Redesigning an antibody against KhpA

The target is the RNA-binding protein KhpA from the Terrabacteria group.

Target sequence: MEQLISYIVKSLVDNPEKVEITTENESEKVVIVRVVVDPSDLGKVIGKGGKIANSIRTIIKSASAKSGRRFIVKISE

Starting antibody Fv, numbered sequentially along each chain: VH: EVQLVESGGGLVQPGGSLRLSCAASGFTLKYYYIHWVRQAPGKGLEWVAATRAYYDDTTYADSVKGRFTISADTSKNTAYLQMNSLRAEDTAVYYCARIKLGGILDNEYWGQGTLVTVSS VL: DIQMTQSPSSLSASVGDRVTITCRASQSIDDYLAWYQQKPGKAPKLLIYSADILESGVPSRFSGSRSGTDFTLTISSLQPEDFATYYCQQDYDLYTFGQGTKVEIK

Co-folded model of the target and the binder:
């Protein structure tokens, strides 16, 4: 999952080398994926009206459906 | 260290105008949705407007469309709510906030609010 | 606009009670729902986001659940600091709050 999120985010930004991704198990069923990007790239990952970020969330929800775990993506600068 | 500080509230007559300010510190305001949420005395929370200045991405509640304008001055790291044609029902404490929506953005922050009273 | 119908509007409870508050959306909002706590004179505090995810630093006695368009906040054992007003909020389309539930000491 972390690799998929990394691939998507790095393809969207101008500074892929500044992308940092960490994961943390919030519980047995919930994983937090924290994505830190350069401040100038935050808009490219969130998108107008949040539409790109919501698409990422939808992709992650679909890709993780069989795992039995819920992945929560947090995006920050 | 993230802070949002509202100012500009006060007493105004019906039909009057007032501009509220939301000074942000600890983050670069223009990259985030800044929300205005109000609460009439003894009543519940009502979302008013949101903006993200970098993308000119602005929305309003139906109750304030055409009367209120949200904006930002990115050089001052400050958001504004211009309120025109004020009515008694606009009397409320007005909060600015950086809201966590759907778990997508990191941490949520609220100001302490500023009181607007619309009375004859 | 998506309307959020919250119930009850108020309740009285004792320390140690299990408290349940419900919120119903006027249409499907997926899991785009948050729960807030507000004490008098203070800004709202986020408790739960995405219907059932506990915000960092929030006590585990708080929990959220979803069944279709019905959402529930549960406090498993009420504490003195939990006497407050609670709001649900959707962010599926614009941002709409429920009318609030005041939890009072019995």
């Amino acid at each position: 999952m972390e690799q998929l999120i990394s691939y998507i985010v790095k393809s969207l930004v101008d500074n892929p080398e500044k992308v940092e991704i960490t994961t943390e198990n919030e519980s047995e069923k919930v994983v937090i994926v924290r994505v830190v990007v350069d401040p100038s790239d935050l808009g490219k990952v969130i998108g107008k009206g949040g539409k790109i970020a919501n698409s990422i969330r939808t992709i992650i929800k679909s890709a993780s459906a069989k795992s039995g775990r819920r992945f929560i993506v947090k995006i920050s600068e | 260290e993230v802070q949002l500080v509202e100012s500009g509230g006060g007493l105004v007559q019906p039909g009057g105008s007032l501009r509220l300010s939301c000074a942000a510190s600890g983050f670069t305001l223009k990259y985030y949705y800044i929300h205005w949420v109000r609460q009439a005395p003894g009543k519940g929370l009502e979302w008013v407007a949101a903006t993200r200045a970098y993308y000119d991405d602005t929305t309003y509640a139906d109750s304030v469309k055409g009367r209120f304008t949200i904006s930002a001055d990115t050089s001052k790291n400050t958001a504004y709510l211009q309120m025109n044609s004020l009515r008694a029902e606009d009397t409320a404490v007005y909060y600015c906030a950086r809201i966590k929506l759907g778990g997508i953005l990191d941490n949520e922050y609220w100001g302490q609010g500023t009181l607007v009273t619309v009375s004859s | 606009d998506i309307q959020m119908t919250q119930s009850p509007s108020s309740l009285s409870a004792s320390v140690g009670d299990r408290v349940t508050i419900t919120c119903r959306a006027s249409q499907s909002i997926d899991d785009y729902l948050a729960w807030y706590q507000q004490k008098p004179g203070k800004a709202p505090k986020l408790l739960i986001y995405s219907a059932d995810i506990l915000e960092s630093g929030v006590p585990s006695r708080f929990s959220g659940s979803r069944s279709g368009t019905d959402f529930t906040l549960t406090i498993s054992s009420l504490q003195p600091e939990d006497f407050a007003t609670y709001y649900c909020q959707q962010d599926y389309d614009l941002y709409t709050f429920g009318q609030g539930t005041k939890v009072e000491i019995k």

All structures and binding effects described here come from computer modelling, not from measurement.

1. What does heavy-chain Y33T, in CDR-H1, do? Prediction: binding is essentially unchanged, and the starting design remains the current lead. Tyr33 lies against the target's loop, hydrogen bonding to the backbone of Gly49 and Gly50, while the shorter threonine makes no lasting contact. Heavy-chain Tyr54 and Tyr55 gain contacts with target Gly43, Lys44 and Gly47, which may offset the loss.

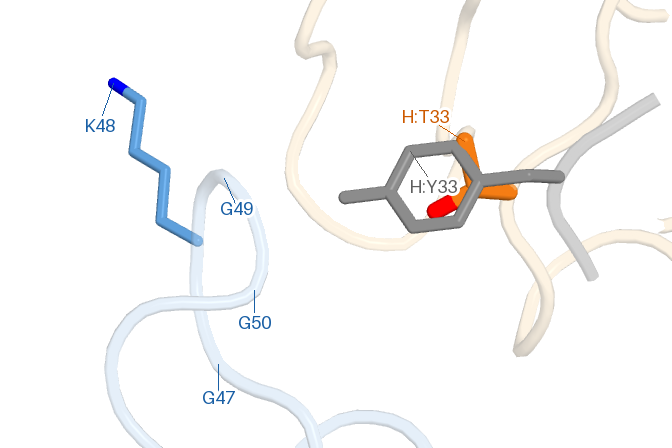
Heavy-chain Y33T beside target residues Gly47 to Gly50, with the old side chain in gray, the new one in orange and the target's residues in blue. Each close-up shows one of several predicted models, with close polar atoms joined by dashes; only those that persist from model to model count as bonds in the text.

2. How does heavy-chain D57E, in CDR-H2, fare? Prediction: binding is stronger, and this becomes the current lead. Both acids rest against target Lys48 and hydrogen bond to the Gly49 backbone. The differences lie nearby: heavy-chain Tyr54 settles against target Gly43, while Tyr55 moves from Gly43 to Gly47 and Lys48. Glutamate's extra carbon may let the CDR sit more comfortably while keeping the same hydrogen bond.

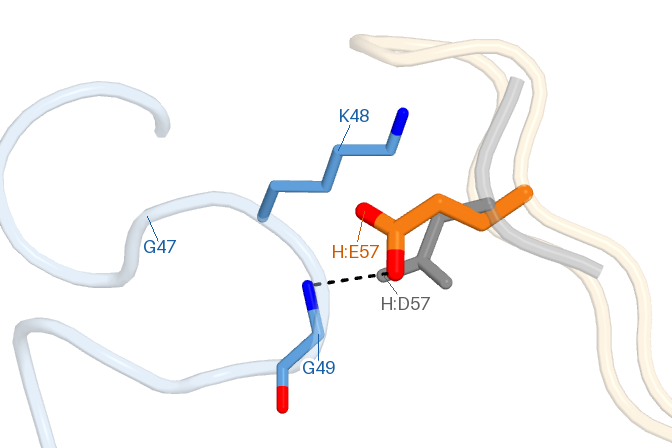
Heavy-chain D57E with target Gly47, Lys48 and Gly49.

3. What follows from light-chain L54F, in CDR-L2? Prediction: binding stays about level, so the current lead stands. Neither leucine nor phenylalanine holds a contact with the target. Light-chain Asp31 gains a salt bridge to target Lys61 and Ser50 a hydrogen bond to Arg57, but these bring no clear benefit.

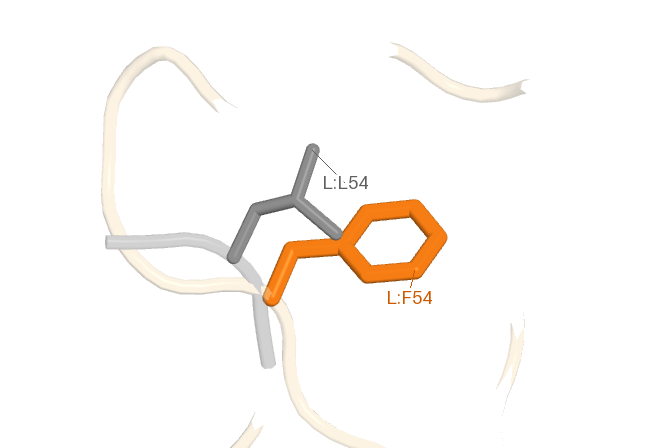
Light-chain L54F, with no target residue close enough to be drawn.

4. Does the framework replacement light-chain Y49V change anything? Prediction: the effect on binding is negligible, and valine is not adopted. Tyr49 only grazes Ile32 and Ile72 on the target's strands, and valine loses even that. So light a touch probably contributes little to this design.

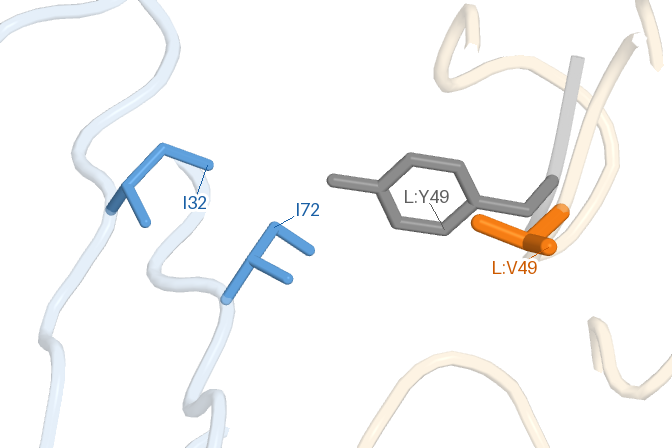
Light-chain Y49V with target Ile32 and Ile72.

5. What happens when heavy-chain Y31F, R52K and Y55F are combined with light-chain D31I? Prediction: binding is much weaker, and the set is discarded. In the current lead, heavy-chain Tyr31 covers target Pro39, Ser40 and Leu42, Arg52 meets Ile46 and the Gly47 backbone, and Tyr55 lies along Gly47 and Lys48. Light-chain Asp31 forms salt bridges with target Arg57 and Arg70. The variant cannot be placed reliably on the target, so its contacts are unknown. Isoleucine cannot form those salt bridges, but no single replacement can be blamed.

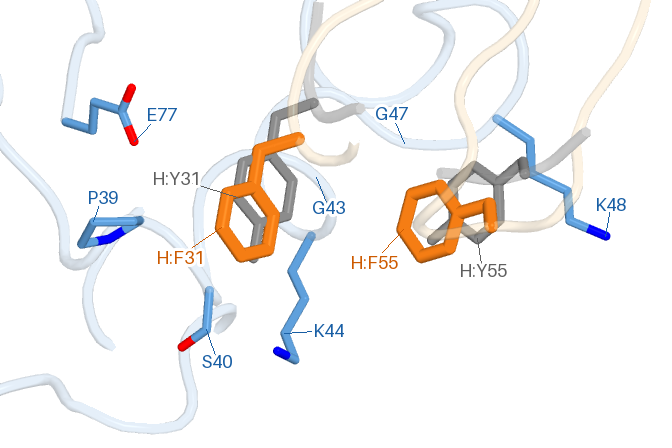
Heavy-chain Y31F and Y55F with target residues including Pro39, Ser40, Gly47 and Lys48.

6. How does the design respond to heavy-chain F27S, in CDR-H1? Prediction: binding hardly moves, and Phe27 stays. The ring brushes Glu77 at the end of the target chain, whereas serine hydrogen bonds to it. A bond to such a peripheral residue may be worth little, since water can satisfy the same groups.

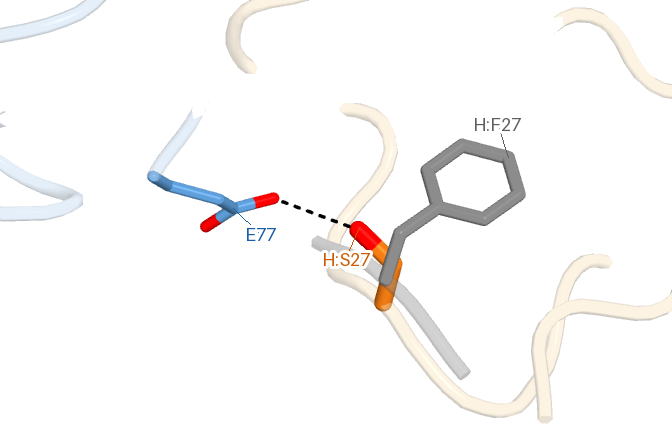
Heavy-chain F27S with target Glu77.

7. What about heavy-chain F27K, Y55E and D106I together with light-chain Y32A? Prediction: the combination is computed to be roughly neutral, leaving the current lead in place. Heavy-chain positions 27 and 106 touch the target only lightly before and after. Heavy-chain Glu55 gives up tyrosine's close fit against target Gly47 and Lys48, and light-chain Ala32 loses the hydrogen bond to Asn54 and most of the contact with Arg57. The contacts do not explain why these losses are tolerated.

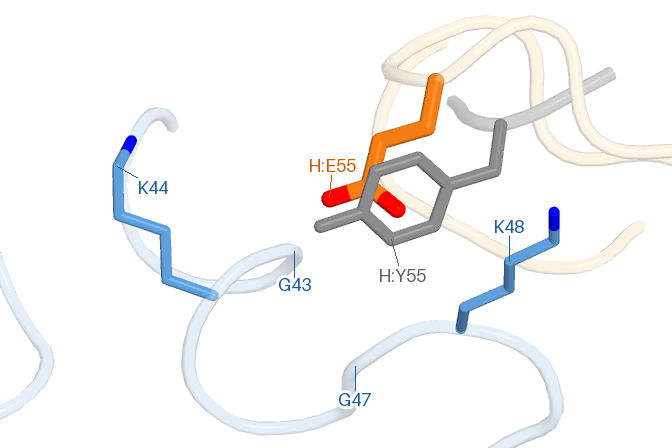
Heavy-chain Y55E with target Gly43, Lys44, Gly47 and Lys48.

8. What is the effect of heavy-chain I104F, in CDR-H3? Prediction: the replacement is predicted to boost binding and joins the current lead. Ile104 sits between helix and strand, among target Ala53, Ile56, Val73 and Ile75. Phenylalanine gives up Val73 but reaches Val45 and Arg57, and its backbone hydrogen bonds to that of Ile75. The larger ring probably fills this mostly hydrophobic pocket better. Elsewhere, heavy-chain Tyr54 and Asp106 and light-chain Asp31 gain contacts with target Lys44, Lys74 and Lys61, respectively.

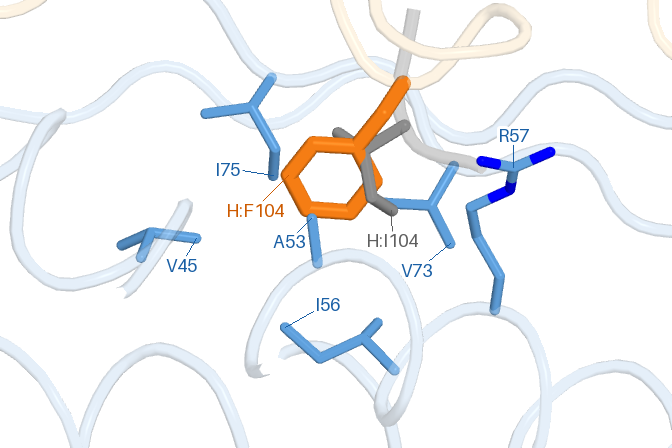
Heavy-chain I104F among target Val45, Ala53, Ile56, Arg57, Val73 and Ile75.

9. How do heavy-chain Y33F and F104W fare alongside light-chain D30Q and Y32Q? Prediction: the set is computed to be strongly unfavorable and is dropped. Lacking a hydroxyl, heavy-chain Phe33 loses the hydrogen bonds to target Gly49 and Gly50. Light-chain Gln30 loses the salt bridge to Lys61, and Gln32 merely skims Asn54 and Arg57. Heavy-chain Trp104 still occupies the pocket, touching Val73 instead of Val45. The losses may add up, but tryptophan's own effect cannot be separated out.

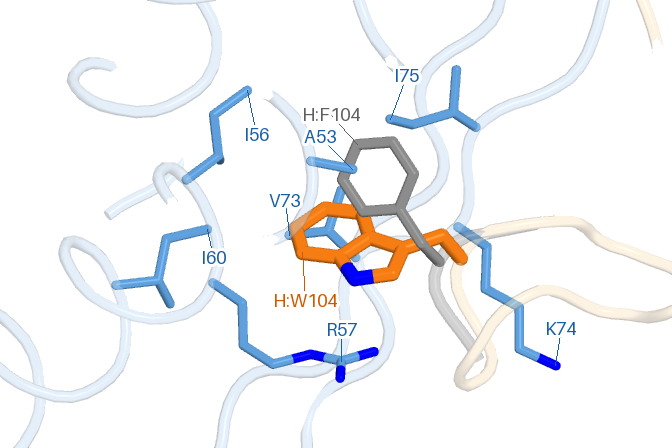
Heavy-chain F104W with target residues including Ala53, Ile56, Arg57, Val73 and Ile75.

10. What does heavy-chain Y55Q, in CDR-H2, do? Prediction: binding is weaker, so Tyr55 is retained. The ring lies along target Gly47 and Lys48, while glutamine just brushes Lys44. The pose also shifts: heavy-chain Tyr33 loses its hold on target Gly49, and Arg52 forms hydrogen bonds to the backbone of Pro39 and Ser40. A flat ring against this glycine-rich loop may help hold the antibody in register.

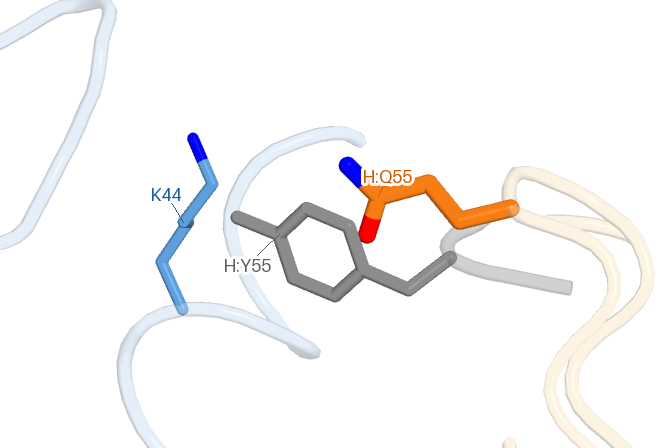
Heavy-chain Y55Q near target Lys44, with the old binder laid onto the new pose.

11. Does light-chain L54R make a difference? Prediction: binding is much the same, and the current lead is kept. Leucine at most grazes target Glu26, and arginine finds no stable partner despite its complementary charge. As with phenylalanine earlier, this position seems too far from the interface to matter.

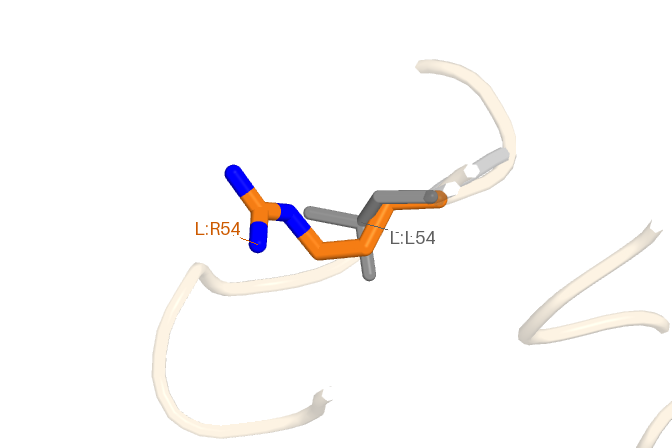
Light-chain L54R, with no target residue near enough to be shown.

12. What comes of heavy-chain R52F, in CDR-H2? Prediction: the replacement is computed to be favorable and is carried forward. Arg52 touches target Ile46 and hydrogen bonds to the backbone of Gly43 and Gly47. Phenylalanine gives up those bonds and rests against Gly43 and Ile46. Heavy-chain Tyr55 picks up a hydrogen bond to the Gly43 backbone, while Glu57 loses contact with Lys48. Glycine leaves the helix surface open, which plausibly suits a flat ring, and removing a positive charge may help near the target's lysines.

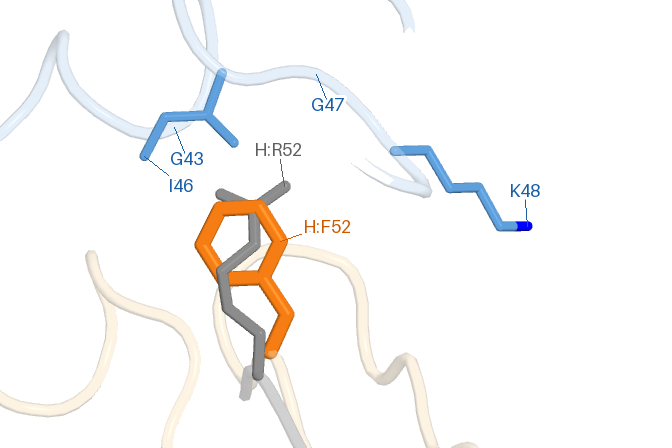
Heavy-chain R52F with target Gly43, Ile46, Gly47 and Lys48.

13. How does heavy-chain Y32K, in CDR-H1, turn out? Prediction: it is predicted to diminish binding sharply, and Tyr32 stays. Tyrosine lies against target Leu42 and Glu77 and hydrogen bonds to the latter. Lysine keeps only the Leu42 contact and forms no salt bridge with Glu77. Losing the ring while adding positive charge against an already basic surface probably accounts for the drop.

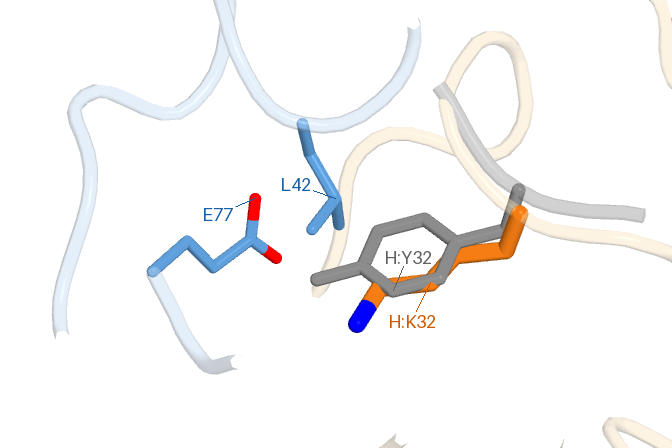
Heavy-chain Y32K with target Leu42 and Glu77.

14. What results from heavy-chain Y31G, F52G and G103T with light-chain D30N? Prediction: binding falls steeply, and the current lead is unchanged. Heavy-chain Gly31 loses the close fit against target Pro39, Ser40 and Leu42, and Gly52 leaves Gly43 and Ile46. Heavy-chain Thr103, like the glycine it replaces, makes only slight contact. Light-chain Asn30 trades the Lys61 salt bridge for a neutral hydrogen bond. Stripping two rings from the same helix is a likely cause, though the replacements are not tested separately.

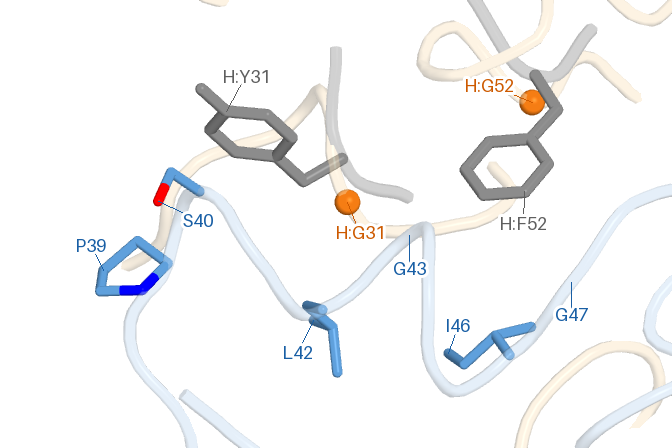
Heavy-chain Y31G and F52G with target residues including Pro39, Ser40, Leu42, Gly43 and Ile46.

15. And heavy-chain F27Y, Y31I and F52V plus light-chain S50Y? Prediction: binding is far weaker, so none is adopted. Heavy-chain Ile31 reaches only target Leu42, while Val52 and Tyr27 hold no contact. Light-chain Tyr50 adds contacts with target Arg57 and Ile72, but Asp31 loses its Arg57 salt bridge, and Arg66 comes close to the like-charged Lys61. Reduced coverage of the helix may again contribute, alongside the disturbed charge pairing.

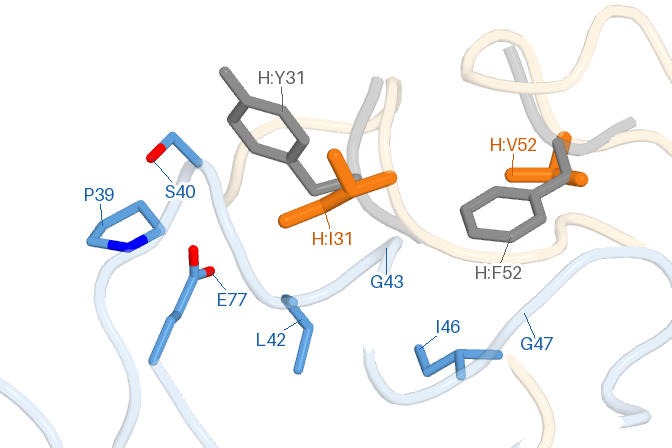
Heavy-chain Y31I and F52V with target residues including Pro39, Ser40, Leu42, Gly43 and Ile46.

16. What does light-chain I53L, in CDR-L2, change? Prediction: binding is about equal, and the current lead keeps isoleucine. Ile53 rests against target Arg70, and leucine extends that contact to Val30 and Ile72 on the strands. Either hydrophobic side chain seems adequate here, since the wider contact brings no clear gain.

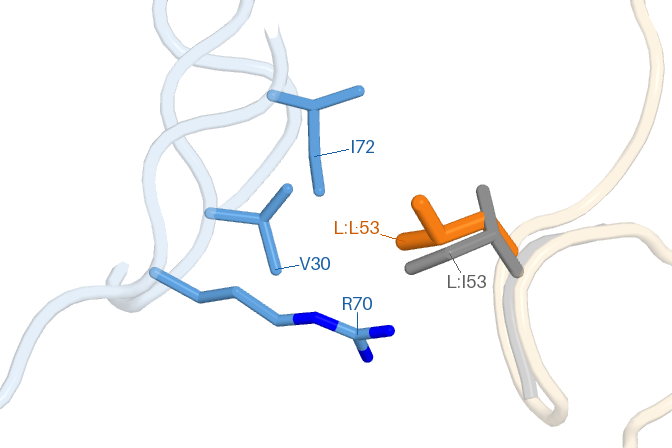
Light-chain I53L with target Val30, Arg70 and Ile72.

17. How does heavy-chain Y55R fare? Prediction: the replacement is computed to be highly unfavorable and is set aside. Tyr55 covers target Gly43, Gly47 and Lys48 and hydrogen bonds to the Gly43 backbone. Arginine keeps none of this, and heavy-chain Tyr31 and Phe52 lose contact with target Leu42 and Ile46, respectively. Repulsion from target Lys44 and Lys48 may compound the loss of the ring. That would fit the smaller cost of neutral glutamine and the tolerance of glutamate within trial 7's combination.

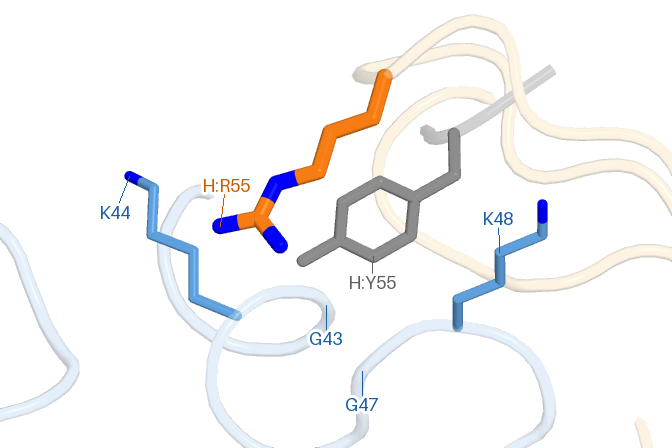
Heavy-chain Y55R with target Gly43, Lys44, Gly47 and Lys48.

18. What happens with heavy-chain Y31E and G102Y together with light-chain I53L and L94G? Prediction: binding is stronger, and all four enter the current lead. Heavy-chain Glu31 keeps the contacts with target Pro39, Ser40 and Leu42 and adds hydrogen bonds to the backbone of Leu42 and Gly43. Exposed backbone amides near the start of a helix generally suit a carboxylate. Heavy-chain Tyr102 retains the backbone hydrogen bond to target Arg57 and adds contact with Asn54, while Tyr55 loses its bond to Gly43. Light-chain Leu53 again reaches target Val30 and Ile72, and position 94 stays clear of the target. Since I53L alone is neutral, the heavy-chain pair is a plausible source of the gain, but neither is isolated.

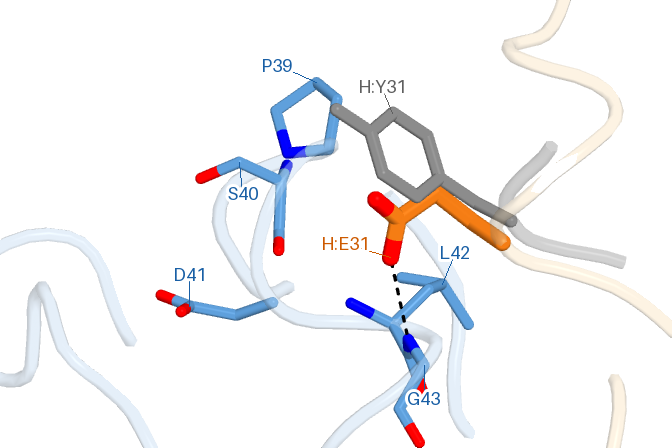
Heavy-chain Y31E with target Pro39, Ser40, Asp41, Leu42 and Gly43.

The best design overall carries heavy-chain Y31E, R52F, D57E, G102Y and I104F with light-chain I53L and L94G. Its interface is modelled with confidence, and its predicted binding is far stronger than the starting design's.

Final sequence: VH: EVQLVESGGGLVQPGGSLRLSCAASGFTLKEYYIHWVRQAPGKGLEWVAATFAYYDETTYADSVKGRFTISADTSKNTAYLQMNSLRAEDTAVYYCARIKLYGFLDNEYWGQGTLVTVSS VL: DIQMTQSPSSLSASVGDRVTITCRASQSIDDYLAWYQQKPGKAPKLLIYSADLLESGVPSRFSGSRSGTDFTLTISSLQPEDFATYYCQQDYDGYTFGQGTKVEIK

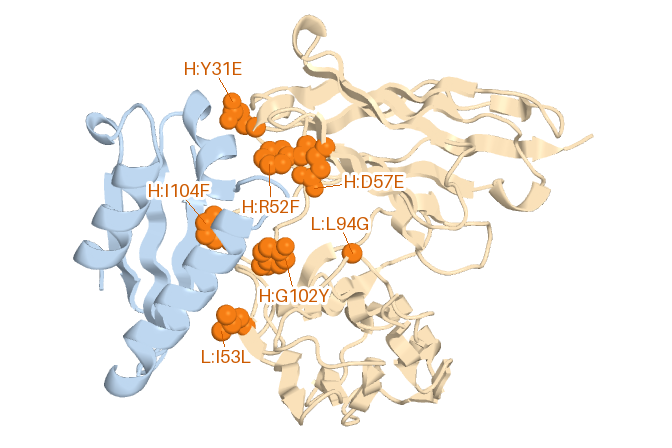
The whole final complex, with the target in pale blue, the binder in pale orange and the side chains that differ from the start as orange spheres.

Against KhpA, the predictions favor aromatic rings on the hydrophobic and glycine-rich surfaces. Heavy-chain Phe104 fills the pocket formed by target Val45, Ala53, Ile56 and Ile75, Phe52 covers Gly43 and Ile46, Tyr32 meets Leu42, and Tyr55 lies along Gly47 and Lys48.

They also favor hydrogen bonds to exposed target backbone. Heavy-chain Glu57 and Tyr33 engage the loop around Gly49, Glu31 meets the helix at Leu42 and Gly43, and the CDR-H3 backbone pairs with Ile75. Acidic side chains appear to suit the basic residues nearby: light-chain Asp30, Asp31 and Asp52 together engage target Arg57, Lys61 and Arg70, although their individual worth is untested.

The predictions argue against lysine at heavy-chain position 32 and arginine or glutamine at 55. Combinations that shrink heavy-chain positions 31 and 52 together, or remove the acid at light-chain 30 or 31, also fare poorly. Single replacements at heavy-chain 27 and light-chain 49, 53 and 54 make little predicted difference.